The surface covered by this antibody Fv consists of two loops of a CBS domain-containing protein from Rhodanobacteraceae, together with the strands beside them. One loop is largely polar and includes a proline, and the other carries a lysine between small residues.

Target sequence: MQVHKLCTHQVVSVSPAASVTEAARLMRQRHVGMLVVVEQPNGERIPVGVLTDRDIVIQVVAPEVPCAQLRVDEVMTRDPATCSHDELLLDAVARMRTHGVRRLPVLNAKGGLCGLLSLDDIYGALGVYLQEMSRALVRGQVREMEARP

Starting design: VH: EVQLQESGPSLVKPSQTLSLTCSVTGDSISSNFWSWIRKFPGNKLEYMGYIFNDGNRDYHPSLKSRISITRDTSKNQYYLQLNSVTTEDTATYYCARLFLDYWGQGTSVTVSS VL: DIVLTQSPATLSVTPGDSVSLSCRASQSVENNFHWYQQKSHESPRLLIKYASVSLSGIPSRFSGSGSGTDFTLSINSVETEDFGMYFCQQTKESPSTFGGGTKLEIK

Co-folded model of the target and the binder:
């Protein structure tokens, strides 16, 4: 199964030149805890970082740094782990484990941001499979009982 | 410090293939996006395309039928091939990191009989 | 394709003068707009990204402004090392395009 079949295709992103305040407002408005930080060197949105609400809490709020003039590129995690849209899902999950992340930005054939793969979406898909396998097992047991050796 | 250096022929005949090499030091070719840009006589700059992750590429639409950008991660080099050149391909060719924050010195290429 | 028109084509100034270079886009590029300097026999150097963000190591006398279609590079108190070509670039849409340049030269 390839990554593009399971990832979210609408990804909330922000400029590295945006203020941390603007980023926090965007997180609140779009109901997300993470933004992909993108630059646009030739029409494509290229991931250069990620910014989480935890990054803001730990690096800005807790140390009481004035955030009004602080830019996203001063707080973001640079060079995020990513995956390709046509990569095997299991390889992408292994990369999440290796880098200790729950989400990976997904890149198209031009290297542009085209999606976001999350463990939550993967768990949801696995839950559906487990439910269908359980239903198949019950149906087989019912058929055996009805046939009565 | 990141450094880029172009190398290749300075003269190419029409209809031949222009082949250039960019040697990169101070950064790994496999970890970034790497571009080719050219400057025509008269100071016109043209963004030609880039290569990144596992050899994925994007090219200027007008060049797509005759351009190829490739790389060799073991040599930390990437390459430009431009097929079927004409005198209109006479330019100074630069390699650069995708965000154009690091550039090579440029190499002048003349296409002439 | 988005056409960038730089004006004037040539600026002749005395060191110490303050100058402004203009670049106009044929359609809005928002802030996906950058300025480069190229001195004789050198490669281009990125000065300003995203209309107004100076790169590290760029003298404070350089500043950028504008958004949408009209952009300006300002040089306060030109120094002799500033003479050369200046190019604008848009990156909003593929293919990325450059302006024709403004030559800054000594009067």
């Amino acid at each position: 199964m390839q990554v593009h079949k399971l990832c979210t295709h609408q990804v909330v992103s922000v400029s590295p030149a945006a203020s941390v305040t603007e980023a926090a407002r965007l997180m609140r408005q779009r109901h997300v805890g993470m933004l992909v930080v993108v630059e646009q060197p030739n029409g494509e949105r290229i991931p250069v970082g990620v910014l989480t609400d935890r990054d803001i809490v730990i690096q800005v709020v807790a140390p009481e740094v004035p955030c009004a003039q602080l830019r996203v590129d001063e707080v973001m995690t640079r060079d995020p782990a990513t995956c390709s849209h046509d990569e095997l899902l299991l390889d992408a999950v292994a990369r999440m484990r290796t880098h200790g992340v729950r989400r990976l930005p997904v890149l198209n054939a031009k290297g542009g941001l085209c999606g976001l793969l999350s463990l939550d979406d993967i768990y949801g898909a696995l839950g559906v499979y487990l439910q269908e396998m359980s239903r198949a097992l019950v149906r087989g047991q019912v058929r055996e009982m009805e046939a009565r050796p | 410090e990141v450094q880029l250096q172009e190398s290749g022929p300075s003269l190419v005949k029409p209809s031949q293939t222009l082949s250039l090499t960019c040697s990169v030091t101070g950064d790994s070719i496999s970890s970034n996006f790497w571009s080719w840009i050219r400057k025509f006589p008269g100071n016109k700059l043209e963004y030609m395309g880039y290569i990144f992750n596992d050899g994925n590429r994007d090219y200027h639409p007008s060049l797509k039928s005759r351009i190829s950008i490739t790389r060799d991660t073991s040599k930390n080099q990437y390459y430009l091939q431009l097929n079927s050149v004409t005198t209109e391909d006479t330019a100074t060719y630069y390699c650069a990191r995708l965000f154009l924050d690091y550039w090579g010195q440029g190499t002048s290429v003349t296409v002439s009989s | 394709d988005i056409v960038l028109t730089q004006s004037p084509a040539t600026l002749s100034v005395t060191p110490g003068d303050s100058v402004s270079l203009s670049c106009r886009a044929s359609q809005s590029v928002e802030n996906n707009f950058h300025w480069y300097q190229q001195k004789s026999h050198e490669s281009p150097r990125l000065l300003i990204k995203y209309a107004s963000v100076s790169l590290s190591g760029i003298p404070s006398r350089f500043s950028g402004s504008g958004s949408g279609t009209d952009f300006t590079l300002s040089i306060n108190s030109v120094e002799t090392e500033d003479f050369g070509m200046y190019f604008c670039q848009q990156t909003k849409e593929s293919p990325s395009t450059f302006g024709g340049g403004t030559k800054l030269e000594i009067k």

Each chain is numbered sequentially, without an antibody numbering scheme. Binder residues are labelled VH or VL, and unlabelled residues are the target's. The two loops span Q40 to E44 and N108 to G111. All structures and changes in binding described here come from computation, not from measurement. Each variant is compared with its parent, the best design up to that point.

## Variant 1: VL N32F+V53E

In the starting design, VL N32 in CDR-L1 rests against Q40, and VL V53 in CDR-L2 just brushes A17. Together, the replacements are predicted to improve binding, and this variant becomes the parent.

VL F32 still lies against Q40, and the backbone of VL T91 gains a hydrogen bond to that glutamine. VL E53 makes slight contact with A17 and R71. The ring may support Q40, and the acid may suit the nearby arginine, but neither replacement can be credited alone.

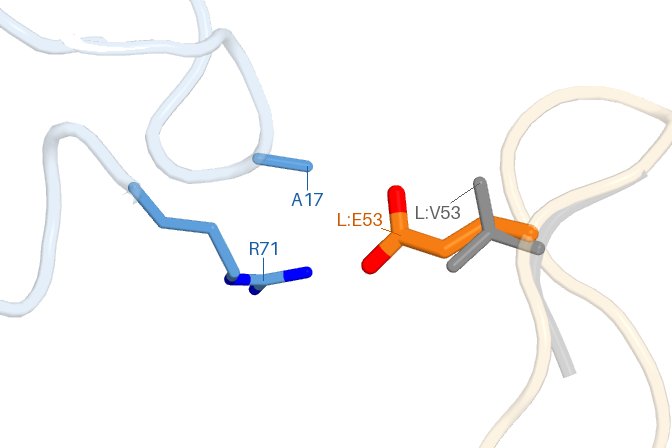
VL V53E beside A17 and R71, with the old binder laid onto the new pose; the old side chain is gray, the new one orange and the target residues blue. Each close-up shows one of several predicted models, with close polar atoms joined by dashes; some don't hold up in repeat predictions, and the text doesn't count them.

## Variant 2: VH L98Y + VL F32A

VH L98 in CDR-H3 sits against P41, while VL F32 covers Q40. The double variant is expected to be a much weaker binder and is set aside.

VH Y98 still contacts P41, but VL A32 hardly reaches Q40, and the bond from the VL T91 backbone to Q40 disappears. Crowding near the proline, lost support for the glutamine, or both could be responsible.

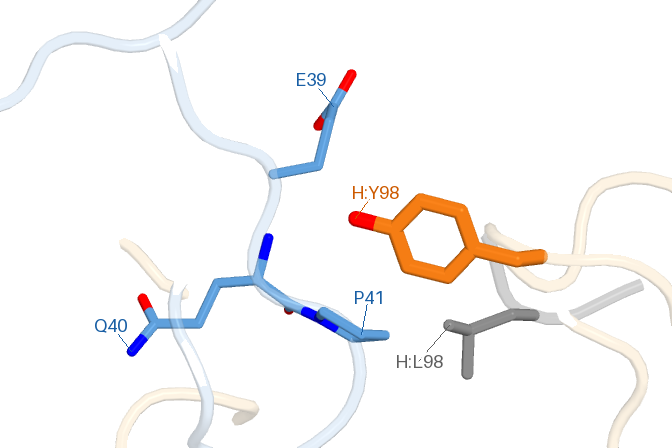
VH L98Y with E39, Q40 and P41, the old binder superimposed on the new pose.

## Variant 3: VH Y50E

VH Y50 in CDR-H2 lies along K110 and hydrogen-bonds to its backbone. Glutamate here is predicted to impair binding severely, so the tyrosine stays.

No reliable bound arrangement emerges, which leaves the new contacts unknown. Although an acid might seem a natural partner for lysine, it probably cannot replace both the broad ring and the well-placed hydroxyl.

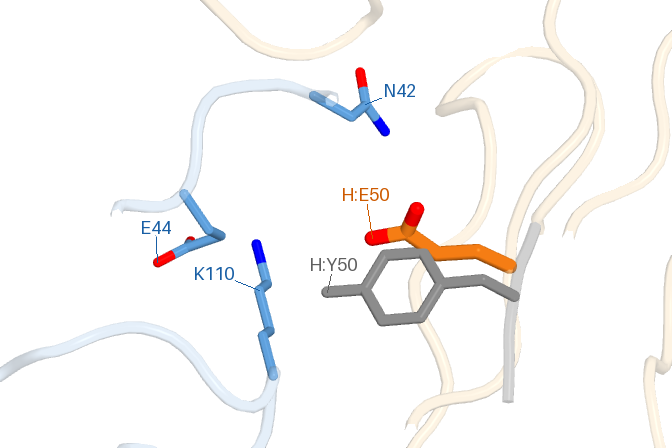
VH Y50E with N42, E44 and K110.

## Variant 4: VL T91H+E93H

In CDR-L3, VL T91 bonds to the Q40 backbone through its side chain, touches P41, and uses its own backbone to bond to Q40 and G43. VL E93 only grazes G43. With two histidines, the design is expected to be a far weaker binder, and the parent is kept.

VL H91 loses the bond from its backbone to Q40 but keeps the other contacts, and VL H93 grazes N42. The binder shifts, bringing VH F33 against E39, P41 and V48. Meanwhile, the VH Y50 bond and VH D58 contact with K110 are lost, as is a salt bridge from VL K49 to E39. This displacement is a likely cause, though it cannot be traced to either histidine alone.

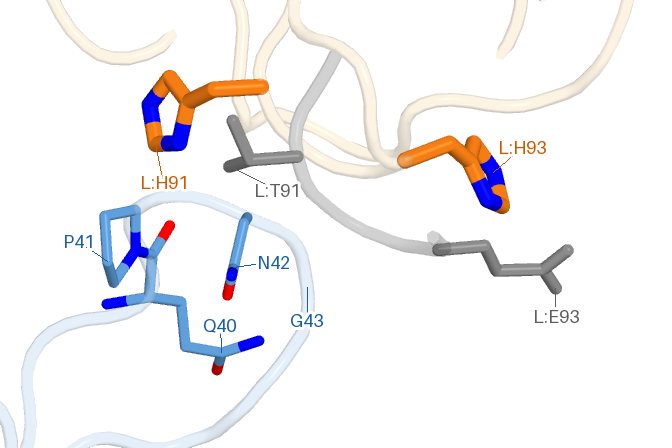
VL T91H+E93H with Q40, P41, N42 and G43.

## Variant 5: VH D58T

VH D58 in CDR-H2 contacts K110 and forms a salt bridge with it. Threonine leaves predicted binding about the same and is not adopted.

VH T58 only skims N42 and K110, while VL S94 gains contact with N42. The salt bridge may contribute little, as is common for ion pairs near solvent, or the new contact may offset its loss.

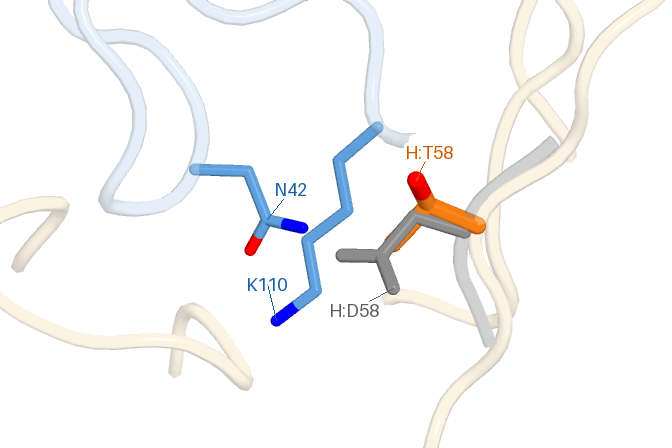
VH D58T with N42 and K110.

## Variant 6: VH R57Y

The neighboring VH R57 makes only glancing contact with A109 and K110. The tyrosine variant is expected to be a stronger binder and becomes the new parent.

The backbone of VH Y57 hydrogen-bonds to that of A109, and VL S94 meets N42. Neither contact involves the new ring. The benefit may instead come from removing a positive charge near K110.

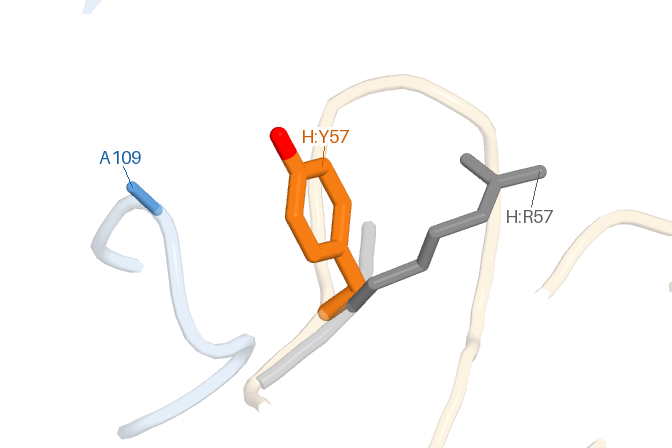
VH R57Y beside A109.

## Variant 7: VL T91I

This time VL T91, with its bonds to Q40 and G43 and its contact with P41, is replaced alone. Isoleucine is predicted to impair binding greatly, so threonine is retained.

VL I91 keeps the P41 contact and the backbone bond with G43, but both bonds to Q40 vanish, and VL S94 leaves N42. Isoleucine branches as threonine does but is larger and has no hydroxyl, which probably suits this polar loop poorly.

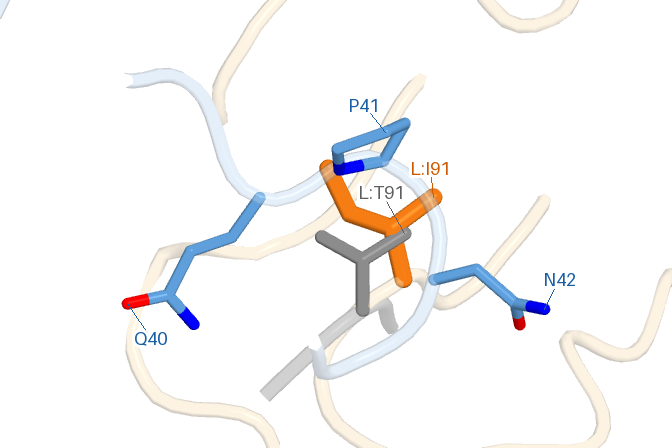
VL T91I with Q40, P41 and N42.

## Variant 8: VL Y50L

VL Y50 in CDR-L2 lies against E39 and hydrogen-bonds to both E39 and the Q40 backbone. Leucine gives what is expected to be a weaker binder, and the parent stands.

VL L50 makes none of these contacts and merely brushes S15 and A17. The site appears to need tyrosine's reach and polar tip, which a shorter hydrocarbon cannot supply.

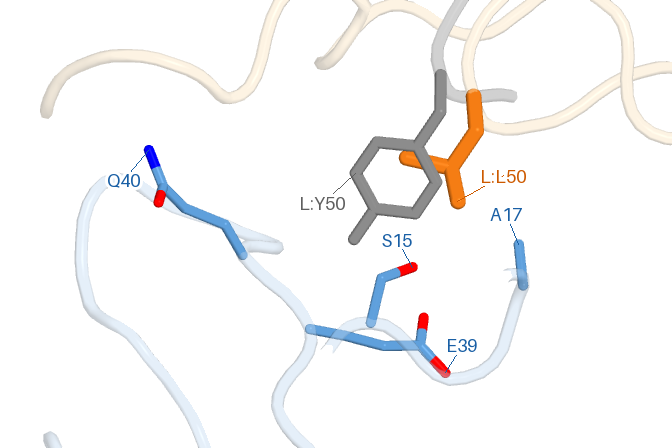
VL Y50L with S15, A17, E39 and Q40.

## Variant 9: VH F33Y

The ring of VH F33 in CDR-H1 rests on I46 and G111. Adding a hydroxyl is predicted to improve binding, and the replacement is carried forward.

VH Y33 preserves both contacts and adds a hydrogen bond to the G111 backbone. Glycine leaves its backbone accessible, so the likely advantage is an extra polar interaction at no cost in packing.

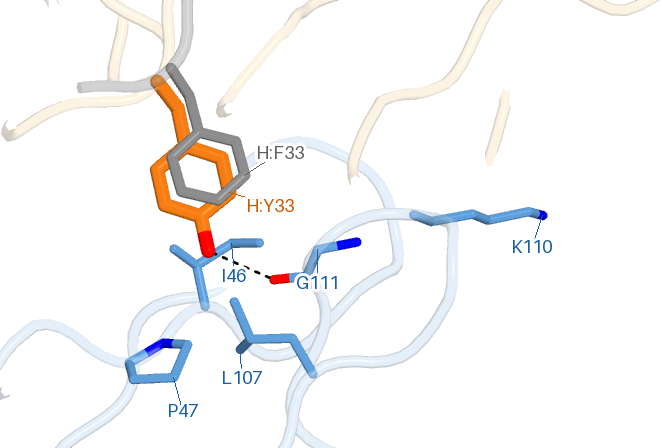
VH F33Y with I46, P47, L107, K110 and G111.

## Variant 10: VH L98W

In the current parent, VH L98 touches both P41 and I46. Tryptophan is predicted to impair binding sharply and is not kept.

VH W98 contacts E39, P41 and V48, but not I46. Its neighbor VH F99 loses I46 and V48, and VH N56 loses L107. The large ring seems to displace a phenylalanine that already fits this hydrophobic patch. Excess bulk could also have contributed in variant 2, which placed tyrosine here.

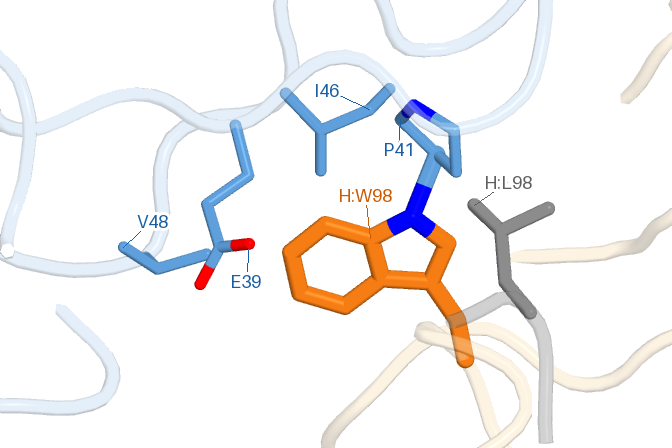
VH L98W with E39, P41, I46 and V48.

## Variant 11: VL T91W

VL T91 still bonds to Q40 and G43 and lies against P41. With tryptophan in its place, the design is expected to be a weaker binder, so the parent is unchanged.

VL W91 touches P41 and N42 and makes backbone bonds with N42 and G43, but none with Q40. VL K92 also loses its bond to Q40, while VH Y47 and VL S96 lose their packing against N42. The new contacts apparently do not repay the disruption around them.

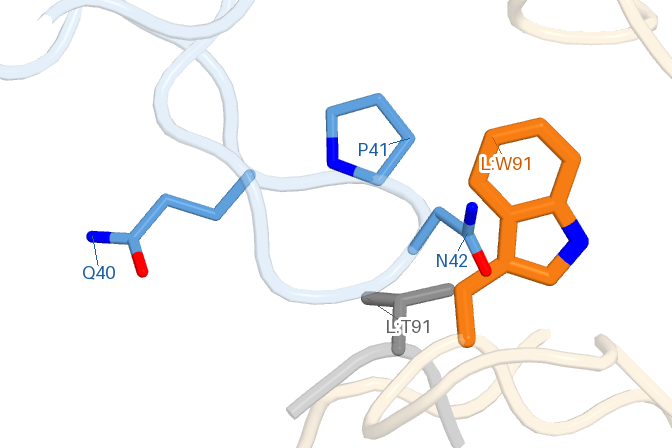
VL T91W with Q40, P41 and N42.

## Variant 12: VL T91I

Isoleucine again replaces VL T91 at its site beside Q40, P41 and G43, now in a parent containing VH Y33. It is predicted to impair binding, by a smaller margin than before, and threonine remains.

VL I91 touches Q40 and P41, and its backbone keeps the bonds to Q40 and G43. The side-chain bond to the Q40 backbone is missing in both isoleucine variants, which suggests that the threonine hydroxyl matters.

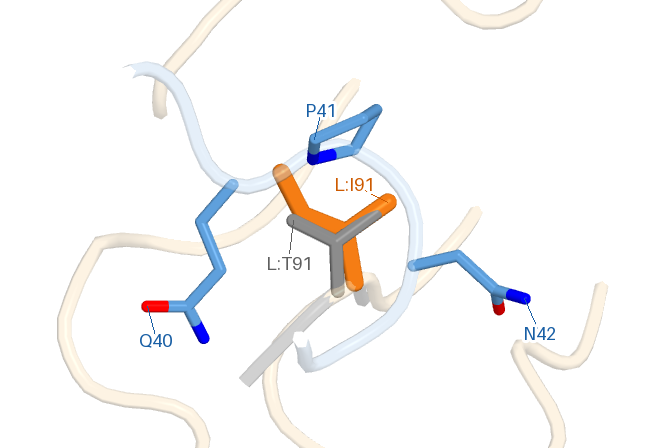
VL T91I in the VH Y33 background, with Q40, P41 and N42.

## Variant 13: VH S31R

VH S31 in CDR-H1 lies just within reach of D79. Arginine makes no appreciable difference to predicted binding and is not adopted.

VH R31 also only grazes D79, with no salt bridge. Placing opposite charges near each other evidently does not ensure that they pair.

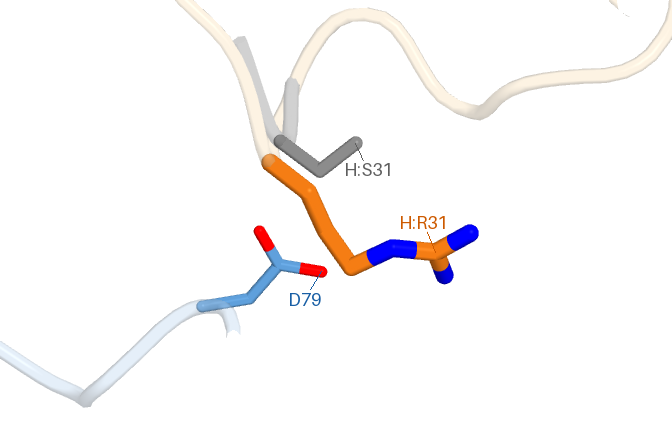
VH S31R beside D79.

## Variant 14: VH D54E

VH D54 in CDR-H2 has no consistent contact with the target. The glutamate variant is expected to bind about as well as the parent, which is retained.

VH E54 finds no steady partner either. The charge is conserved, and the extra methylene presumably changes little away from the interface.

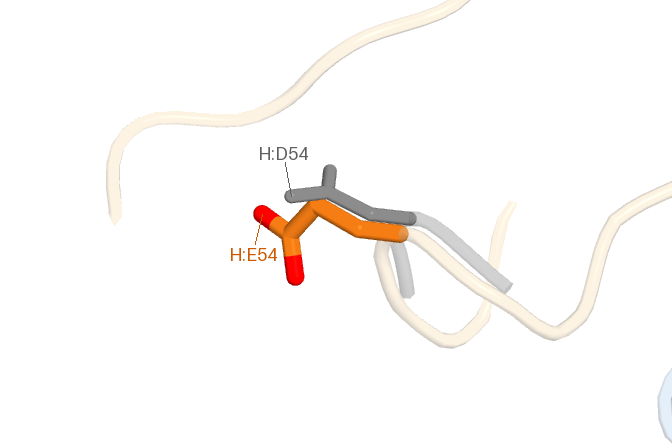
VH D54E, with no target residue close enough to be drawn.

## Variant 15: VH G55R

VH G55, next along the loop, has only a faint contact with A109. Predicted binding is essentially unchanged with arginine, so glycine stays.

VH R55 reaches S84 and E87 and forms a salt bridge with D86. These contacts do not explain the neutral result, although the cost of ordering a long side chain or losing glycine's flexibility might cancel their benefit.

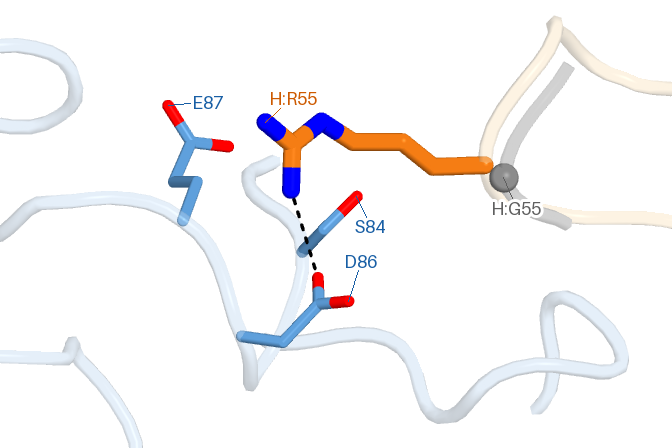
VH G55R with S84, D86 and E87.

## Variant 16: VH Y57V

VH Y57 contacts the target through its backbone bond with A109. Valine is predicted neither to improve nor to impair binding noticeably, and the parent is kept.

VH V57 only grazes A109. VH F52 trades L107 for K110 and G111, VH Y50 leaves N42, and VH N56 loses a hydrogen bond to S84. Neither the ring nor the A109 bond appears essential, which fits the idea that variant 6 benefited from removing arginine.

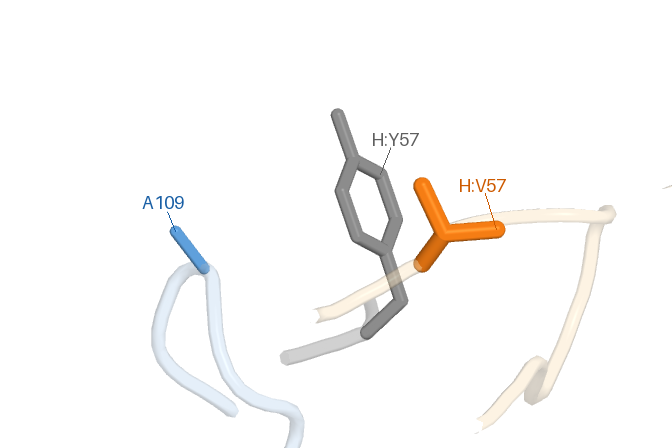
VH Y57V beside A109.

## The resulting design

The best design is variant 9, which combines VH F33Y+R57Y with VL N32F+V53E. It is expected to be a much stronger binder than the starting design, and its interface is modelled with confidence.

Final design: VH: EVQLQESGPSLVKPSQTLSLTCSVTGDSISSNYWSWIRKFPGNKLEYMGYIFNDGNYDYHPSLKSRISITRDTSKNQYYLQLNSVTTEDTATYYCARLFLDYWGQGTSVTVSS VL: DIVLTQSPATLSVTPGDSVSLSCRASQSVENFFHWYQQKSHESPRLLIKYASESLSGIPSRFSGSGSGTDFTLSINSVETEDFGMYFCQQTKESPSTFGGGTKLEIK

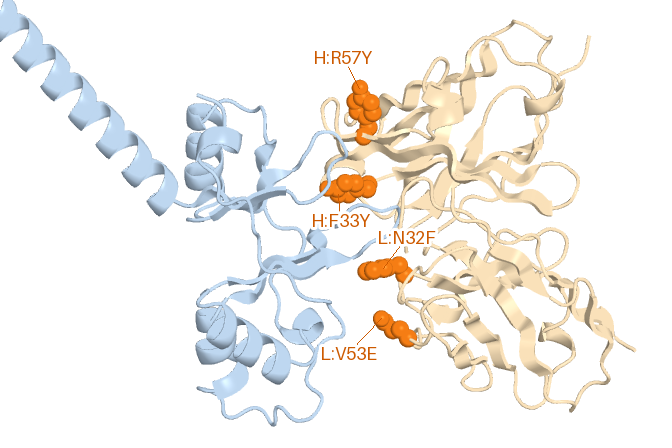
The whole final complex, with the target pale blue, the binder pale orange and the side chains that differ from the start as orange spheres.

## What this target wants from a binder

Around E39 to G43, the predictions favor a small, hydroxyl-bearing threonine at VL 91 and a tyrosine at VL 50, both bonding to the Q40 backbone. Phenylalanine at VL 32 and glutamate at VL 53 are favored as a pair. The patch formed by P41, I46 and V48 suits a medium-sized leucine at VH 98 beside the ring of VH F99.

At the other loop, the predictions favor tyrosines at VH 33 and VH 50, whose rings pack against the target while their hydroxyls reach the backbones of G111 and K110. An uncharged residue is preferred to arginine at VH 57.

The changes to avoid are extra bulk at VL 91 or VH 98 and loss of the tyrosine at position 50 of either chain. The replacements tried at VH 31, 54, 55 and 58 barely alter predicted binding, even when a salt bridge is made or broken. Overall, the predictions favor side chains that hydrogen-bond to the target's exposed backbone without displacing their neighbors.